A tryptophan on a helix near the end of the target, a DUF5640 domain-containing protein, marked one side of this binding site. Beside it lay a tyrosine, and beyond them a face of strands bearing aromatic and aliphatic side chains. The binder was a nanobody.

Target sequence: MKKLLLSIAMLFSIAMYSHDLSDKLRGAWSSEKTSYYVVILHDENKGYELVNFSFAENQTLKETVVEEGKNYIKTKVYNPTNDFETFVTYTFINGELHCEFEGKSNHVTIYKKYWLMTN

Starting nanobody: QVQLQESGGGLVQAGGSLRLSCAASGSITSMDIMGWYRQAPGKQREFVAISFMGGTSYAGSVKGRFTISRDNAKNTVYLQMNSLEPEDTAVYYCNVLNERGEYWGQGTQVTVSA

Structure prediction before any mutation:
């Protein structure tokens, strides 16, 4: 009885947190350190869609979410220009989106939301 | 809230052209991100084109053939599709992303026959 009730409460809490992350991530993100933008969309039925692009480079990177944690998503990214495939972790920290390519942990690009949601 | 209505889809032979329109109702500003996405049967929805801060960007598969444009007076975004190929067959969706949310149209079917 107690173990079953605890398990149900924990599952309910996990579902609520998943909605909280997507609401925080959804939007457009920019950085003064790069010409790339990250646009994050989220549909309850289709999940995440990320578009990572640069007007200056005339380049768009295809990203597919492969993992979601409490405050992060991990994507697989393919760059057809150089046939590059890797993973990127996007971590939400204090209103910022911290972007780190796999194998480059000492190089984090910090994105800020292009515009802030009201309240 | 923003409501979006796509139009201009249809059946066209390979090599042909179509112009899609997306009319927005409600509050749309020049700061809003407007885009086109498409979903072919059995595939995930994919990015096609985006208009943002006076710039545009395209998926590699459509670059040079498709052009996104905007008419501020009509609150409308367009997708001009030239040199259409059978692989362009999909439902095309208009999207608006702004500080208040993410908005999608119902989609318009584009079918390109060989």
């Amino acid at each position: 009885m107690k173990k079953l009730l605890l398990s149900i409460a924990m599952l309910f809490s996990i579902a609520m947190y998943s909605h909280d992350l997507s609401d925080k991530l959804r939007g457009a993100w920019s950085s003064e350190k790069t010409s790339y933008y990250v646009v994050i969309l989220h549909d309850e039925n289709k999940g995440y869609e990320l578009v990572n692009f640069s007007f200056a480079e005339n380049q768009t990177l295809k990203e597919t979410v492969v993992e979601e944690g409490k405050n992060y998503i991990k994507t697989k990214v393919y760059n057809p220009t150089n046939d590059f495939e890797t993973f990127v972790t996007y971590t939400f920290i204090n209103g910022e989106l911290h972007c780190e390519f796999e194998g480059k942990s000492n190089h984090v690009t910090i994105y800020k939301k292009y515009w802030l949601m009201t309240n | 809230q923003v409501q979006l209505q796509e139009s201009g889809g249809g059946l066209v032979q390979a090599g042909g052209s179509l112009r899609l329109s997306c009319a927005a109702s409600g509050s749309i500003t020049s700061m809003d991100i407007m885009g086109w996405y498409r979903q072919a049967p059995g595939k995930q929805r994919e990015f096609v084109a985006i208009s943002f801060m006076g710039g545009t960007s395209y998926a590699g598969s459509v670059k040079g053939r498709f052009t996104i444009s905007r008419d501020n007076a009509k609150n409308t975004v367009y997708l001009q599709m030239n040199s259409l190929e059978p692989e362009d067959t999909a439902v095309y969706y208009c999207n608006v992303l702004n500080e208040r949310g993410e908005y999608w149209g119902q989609g318009t079917q584009v079918t390109v026959s060989a």

All structures and binding effects described here were computed by structure prediction, and none was measured at the bench. Residues are numbered sequentially along each chain, not by an antibody scheme. Each candidate was compared with the baseline, the best design up to that point.

## Candidate 1: positions 33 and 52

Swapping isoleucine 33 to asparagine in CDR1 and phenylalanine 52 to isoleucine in CDR2 was predicted to diminish binding. Ile33 had rested against the target's Trp115, and Phe52 against its Tyr37, Phe55 and Tyr114. The variant could not be placed reliably. Reduced nonpolar cover for those rings was a plausible cause, though neither swap was isolated.

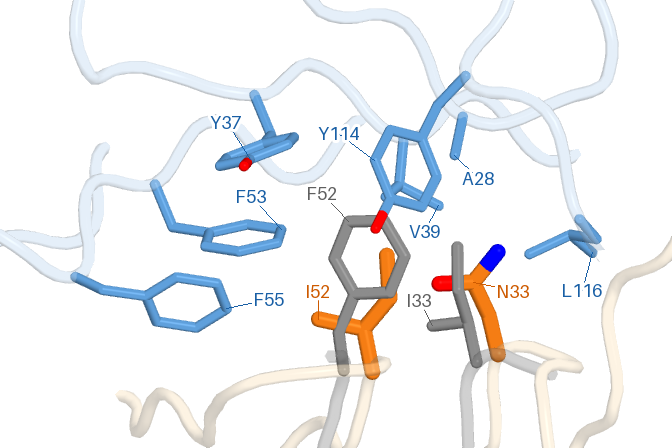
Isoleucine 33 to asparagine and phenylalanine 52 to isoleucine, with old side chains gray, new ones orange, and target residues including Tyr37, Phe55 and Tyr114 blue. Each close-up shows one of several predicted models, with close polar atoms joined by dashes; some don't hold up in repeat predictions, and the text doesn't count them.

## Candidate 2: positions 52 and 55

Phenylalanine 52 to leucine with glycine 55 to tyrosine was inferior by the score. No dependable pose emerged. The pair removed a ring from the target's aromatic cluster and added one where the binder's Gly55 had only grazed target Phe55, and either change could have been responsible.

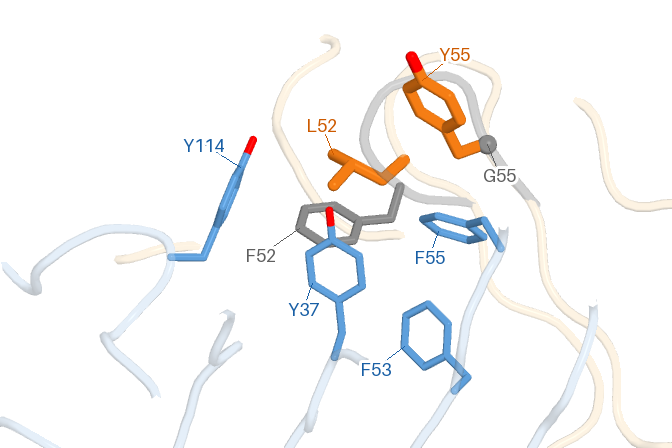
Phenylalanine 52 to leucine and glycine 55 to tyrosine, overlaid on the earlier pose near target Tyr37, Phe53, Phe55 and Tyr114.

## Candidate 3: positions 33 and 102

Predicted binding diminished with isoleucine 33 to methionine and glutamate 102 to valine. In CDR3, Glu102 had formed a salt bridge with target Arg26, touched Leu41 and hydrogen-bonded to the His42 backbone. Valine's side chain could supply neither polar interaction, but the pose was too uncertain to separate that loss from the change beside target Trp115.

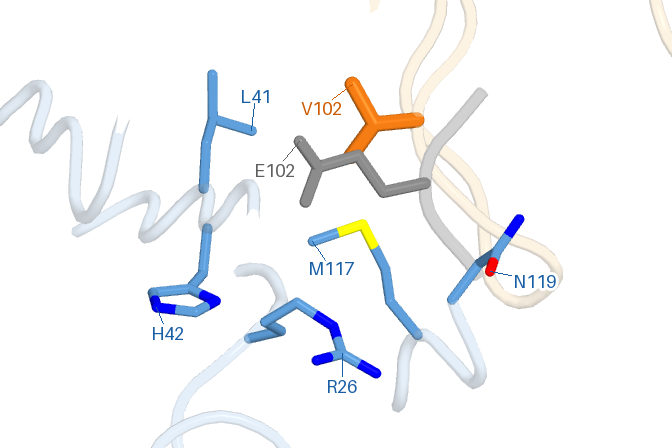
Glutamate 102 to valine beside target Arg26, Leu41 and His42.

## Candidate 4: positions 55 and 57

Glycine 55 to valine and serine 57 to lysine, both in CDR2, gave an inferior design by the score. Ser57 had nestled against the target's Phe53 and Phe55 and hydrogen-bonded to its Thr60. Larger side chains may have crowded this stretch, although there was no trustworthy pose to show it.

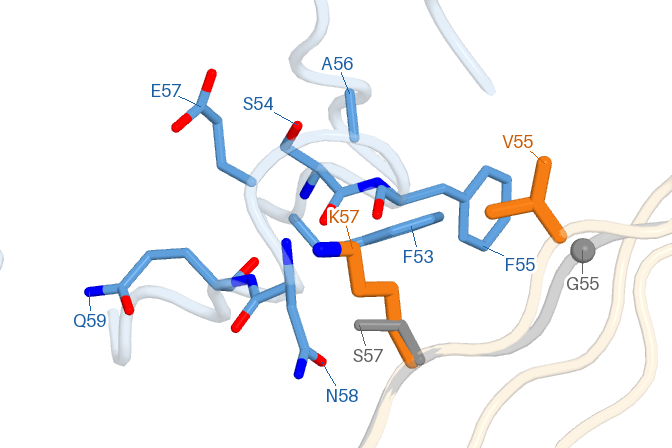
Glycine 55 to valine and serine 57 to lysine, overlaid on the earlier pose near target Phe53, Phe55 and Asn58.

## Candidate 5: positions 56 and 97

Together, threonine 56 to serine and leucine 97 to phenylalanine were predicted to diminish binding. Thr56 had merely brushed target Phe55, whereas Leu97 in CDR3 had sat among the target's Gly27, Leu41 and Trp115. A ring may have been too bulky there, but the variant's placement remained unresolved.

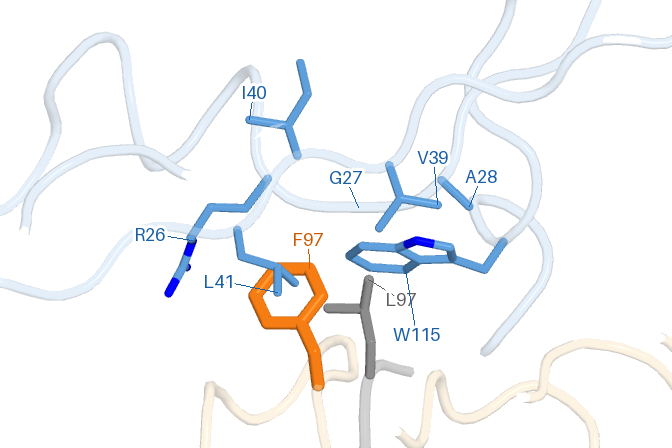
Leucine 97 to phenylalanine among target Gly27, Leu41 and Trp115.

## Candidate 6: position 102

Glutamate 102 to phenylalanine left the score about level, so the starting design remained the baseline. The nanobody adopted a different pose, with Phe102 against the target's Tyr114, Trp115 and Thr118 instead of Arg26, Leu41 and His42. The tie therefore said little about whether a ring suited the original spot.

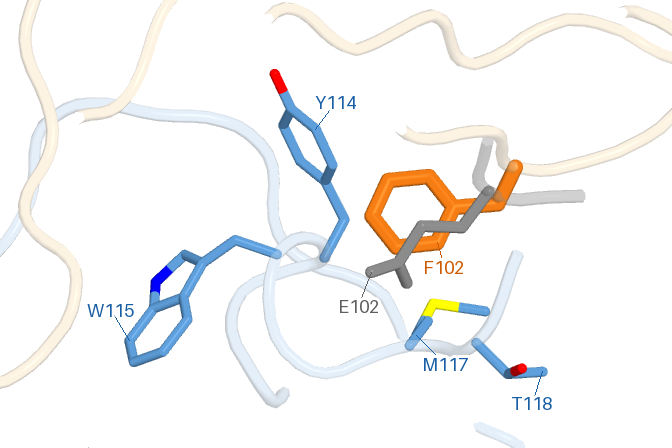
Glutamate 102 to phenylalanine near target Tyr114, Trp115 and Thr118, with the old binder overlaid on the new pose.

## Candidate 7: positions 59 and 98

Alanine 59 to tyrosine with asparagine 98 to lysine was predicted to boost binding, and both swaps entered the baseline. Ala59 in CDR2 had made no lasting contact, while Tyr59 reached the target's Thr60 and Lys62. Position 98 skimmed target Trp115 before and after, and Glu102 lost its packing against target Arg26. Tyrosine's longer reach may have helped, but the credit belonged to the pair.

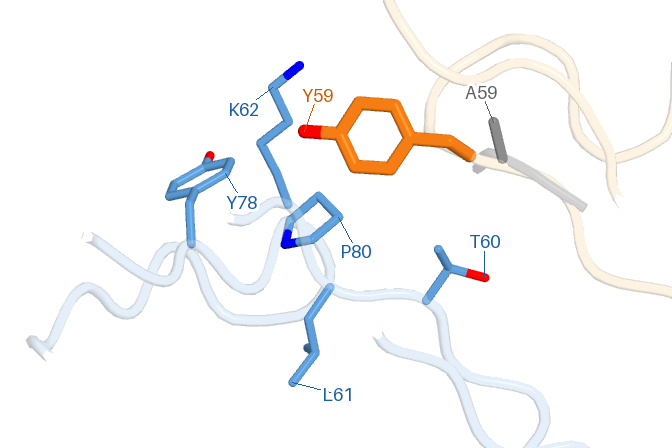
Alanine 59 to tyrosine beside target Thr60 and Lys62.

## Candidate 8: position 59

Changing tyrosine 59 to phenylalanine made little difference to predicted binding, and the tyrosine stayed. Without its hydroxyl, the ring no longer held steadily to target Thr60 and Lys62, while Glu102 regained its packing on target Arg26. Either these changes offset each other or the Tyr59 contacts mattered little.

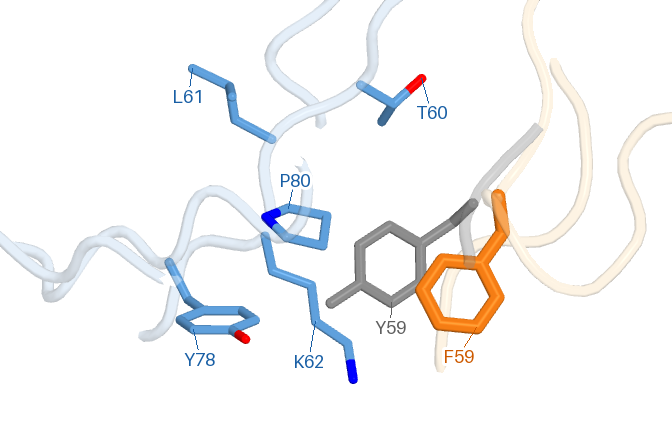
Tyrosine 59 to phenylalanine near target Thr60 and Lys62.

## Candidate 9: positions 55 and 57

By the score, glycine 55 to phenylalanine plus serine 57 to threonine was inferior. The new ring met the target's Phe55, but Thr57 lost serine's hydrogen bond and only grazed target Phe53 and Thr60. The binder's Tyr37 also left target Val51, and its Tyr59 left Thr60. The added aromatic contact apparently did not repay the looser fit along the strands.

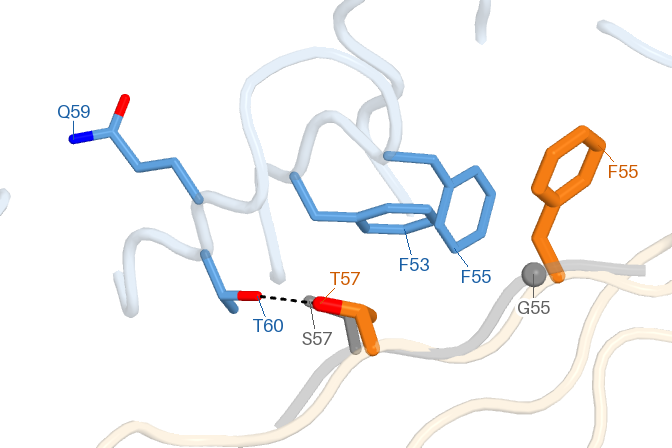
Glycine 55 to phenylalanine and serine 57 to threonine beside target Phe53, Phe55 and Thr60.

## Candidate 10: position 50

The single CDR2 swap of isoleucine 50 to valine was predicted to diminish binding. Ile50 had spanned the target's Val39 and Phe53, whereas valine, a carbon shorter, reached only Phe53. The binder's Tyr37 also lost target Val51. Thinner hydrophobic packing seemed to outweigh a new backbone hydrogen bond between binder Met31 and target Trp115.

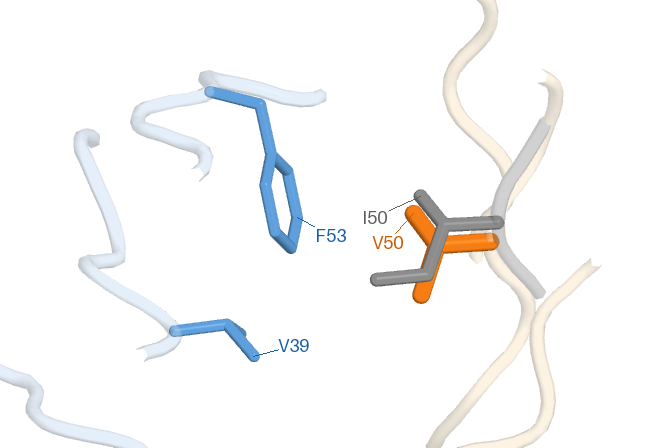
Isoleucine 50 to valine beside target Val39 and Phe53.

## Candidate 11: positions 55 and 57

Glycine 55 to tryptophan combined with serine 57 to glutamine was far inferior by the score. The complex had no credible arrangement. Both swaps added bulk where small residues had lain by the target's Phe53, Phe55 and Thr60, again suggesting limited room.

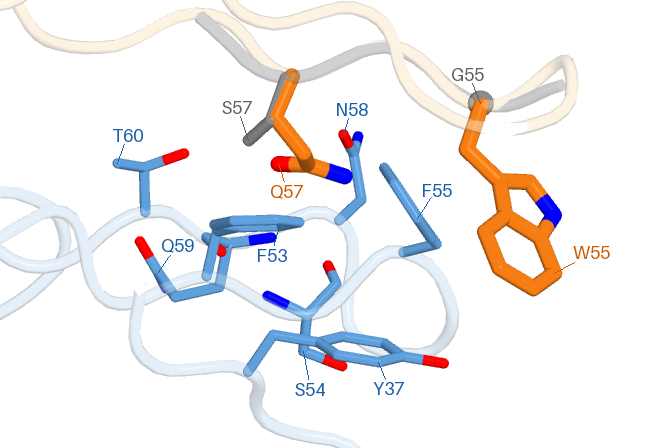
Glycine 55 to tryptophan and serine 57 to glutamine, overlaid on the earlier pose near target Phe53, Phe55 and Thr60.

## Candidate 12: position 54

Glycine 54 to tyrosine boosted predicted binding and joined the baseline. The glycine had made no stable contact, but the tyrosine lay against the target's Phe55 and Tyr114. Binder Met31 gained a backbone hydrogen bond to target Trp115, Ile33 reached target Tyr114 and Phe52 reached target Val39, although Tyr59 left target Thr60. This lone swap probably worked by covering more of the aromatic cluster and settling nearby residues against it.

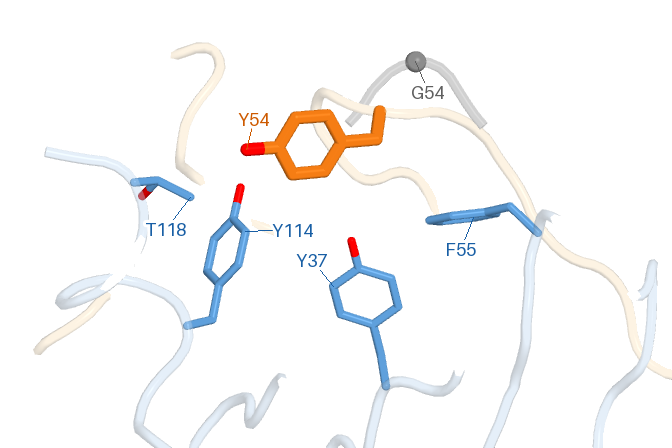
Glycine 54 to tyrosine among target Tyr37, Phe55, Tyr114 and Thr118.

## Candidate 13: positions 33 and 52

Isoleucine 33 to leucine with phenylalanine 52 to methionine was superior by the score, and both were carried forward. Leu33 kept the target's Tyr114 and Trp115 and added Ala28. Met52 retained the target's Tyr37, Phe53, Phe55 and Tyr114, giving up Val39. Elsewhere, binder Arg45 gained a backbone hydrogen bond to target Lys62, while Ile50 lost target Val39 and Tyr59 lost Lys62. The reshaped nonpolar pair may have fitted the rings better, though their separate contributions were unknown.

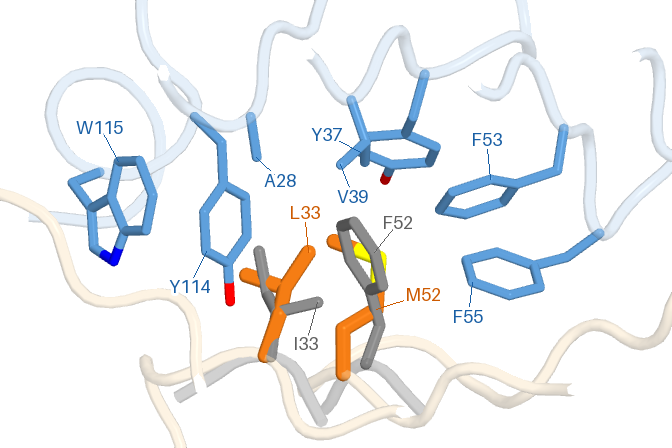
Isoleucine 33 to leucine and phenylalanine 52 to methionine among target Ala28, Tyr37, Phe53, Phe55, Tyr114 and Trp115.

## Candidate 14: position 28

Predicted binding was essentially unchanged by isoleucine 28 to valine, which was not kept. Neither side chain at this CDR1 position made a persistent contact with the target.

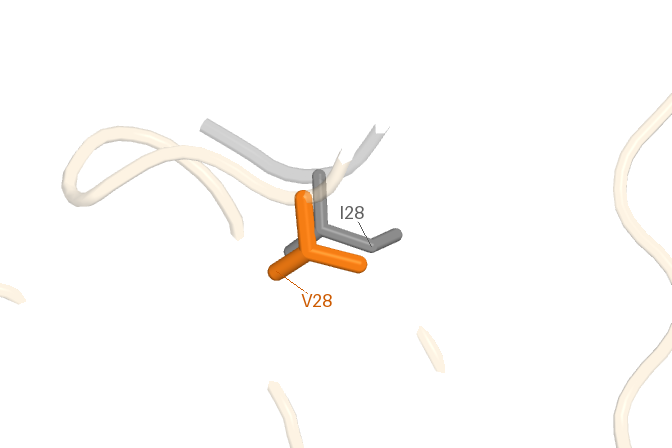
Isoleucine 28 to valine, with no target residue near enough to draw.

## Candidate 15: positions 50 and 58

Swapping isoleucine 50 to glutamate and tyrosine 58 to aspartate was predicted to diminish binding sharply. Ile50 had leaned on target Phe53, and Tyr58 had made a backbone hydrogen bond to target Thr60. In the altered pose, Glu50 scarcely reached target His107 and Asp58 had no regular partner. The cost of burying charge against a hydrophobic face was a likely reason.

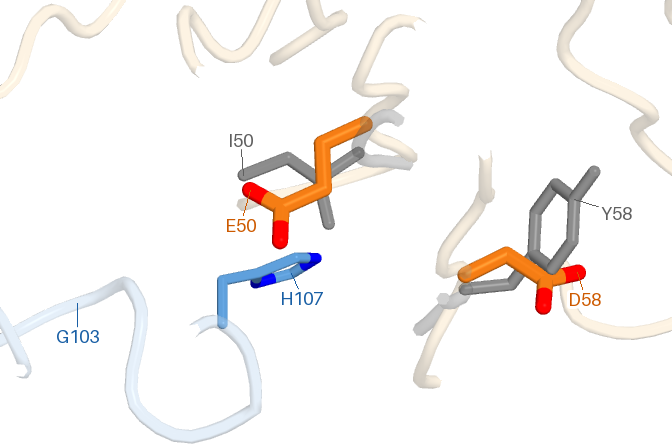
Isoleucine 50 to glutamate and tyrosine 58 to aspartate with target Gly103 and His107, the old binder overlaid on the new pose.

## Candidate 16: positions 55 and 58

With glycine 55 to tryptophan and tyrosine 58 to serine, the design was far inferior by the score. It could not be positioned with confidence. Serine could in principle have kept the backbone bond to target Thr60, so bulk at position 55 or lost support for the loop from the Tyr58 ring were possible causes.

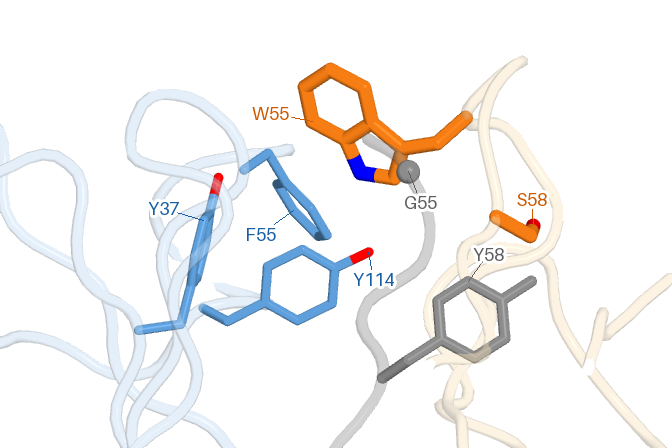
Glycine 55 to tryptophan and tyrosine 58 to serine, overlaid on the earlier pose near target Tyr37, Phe55 and Tyr114.

## Candidate 17: positions 31 and 33

Methionine 31 to asparagine and leucine 33 to proline scored about even with the baseline, which stood. Asn31 traded methionine's packing on the target helix and its backbone bond to Trp115 for a backbone bond to Tyr114. Pro33 kept both those rings but lost target Ala28, and CDR3 shed packing against target Arg26, Gly27 and Leu41. New hydrogen bonds, from binder Asp32 to target Trp115 and from binder Met53 through the backbone to target Tyr114, may have compensated.

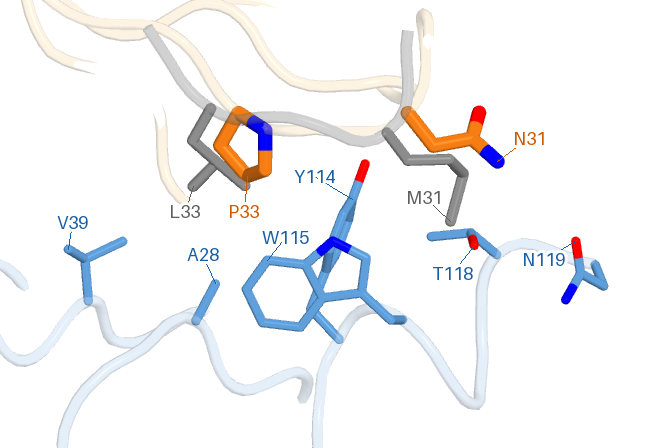
Methionine 31 to asparagine and leucine 33 to proline near target Ala28, Tyr114, Trp115 and Thr118.

## Candidate 18: positions 33 and 102

Leucine 33 to valine with glutamate 102 to aspartate left predicted binding much the same, and neither was adopted. Val33 kept target Tyr114 but lost Ala28 and Trp115. The shorter Asp102 lost the salt bridge to target Arg26 and the bond to His42, while Ile50 recovered target Val39. The contacts did not explain why these losses cost so little.

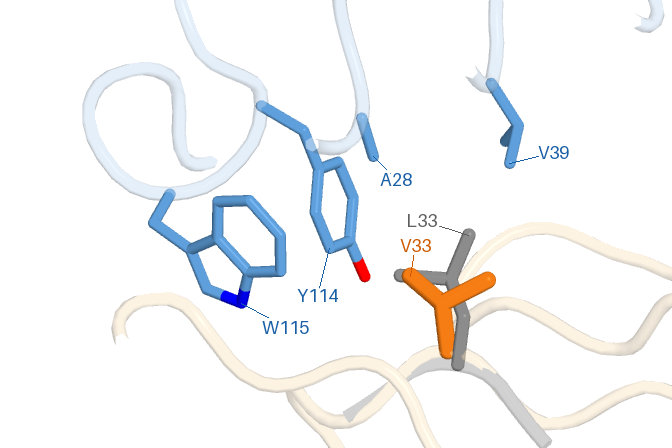
Leucine 33 to valine near target Ala28, Val39, Tyr114 and Trp115.

## What the predictions favored

Candidate 13 was the best design, far superior to the start by the score, with a moderately confident predicted interface. It carried Leu33, Met52, Tyr54, Tyr59 and Lys98.

Final nanobody: QVQLQESGGGLVQAGGSLRLSCAASGSITSMDLMGWYRQAPGKQREFVAISMMYGTSYYGSVKGRFTISRDNAKNTVYLQMNSLEPEDTAVYYCNVLKERGEYWGQGTQVTVSA

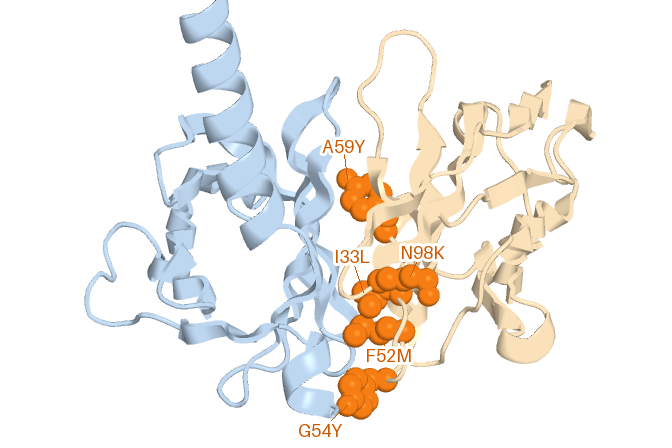
The whole final complex, with the target pale blue, the binder pale orange and side chains that differ from the start as orange spheres.

The predictions favored nonpolar cover for the target's Tyr37, Phe53, Phe55, Tyr114 and Trp115. On the binder, that meant tyrosine at 54, the only gain traced to a single swap, leucine at 33 paired with methionine at 52, and isoleucine over valine at 50. Hydrophobicity alone was not enough, since pairs containing methionine at 33, or leucine or isoleucine at 52, fell behind. Tyr59 and Lys98 helped as a pair, though neither held a steady contact in the end.

The favored design also kept Leu97 between target Leu41 and Trp115, and a small Ser57 and the Tyr58 backbone bonded to target Thr60. Its framework, never varied, set Tyr37, Phe47 and Trp104 against the target's strands, with polar links from Gln39 to target Lys46 and Arg45 to target Glu49. Binder positions 28, 31, 33 and 102 tolerated some variation, and the salt bridge to target Arg26 appeared dispensable.

The predictions disfavored acidic residues at binder positions 50 and 58, serine at 58, a ring at 97, and every enlargement of Gly55 or Ser57, although all were tested only in pairs. They favored a CDR2 with its added ring at 54 and small residues at 55 and 57.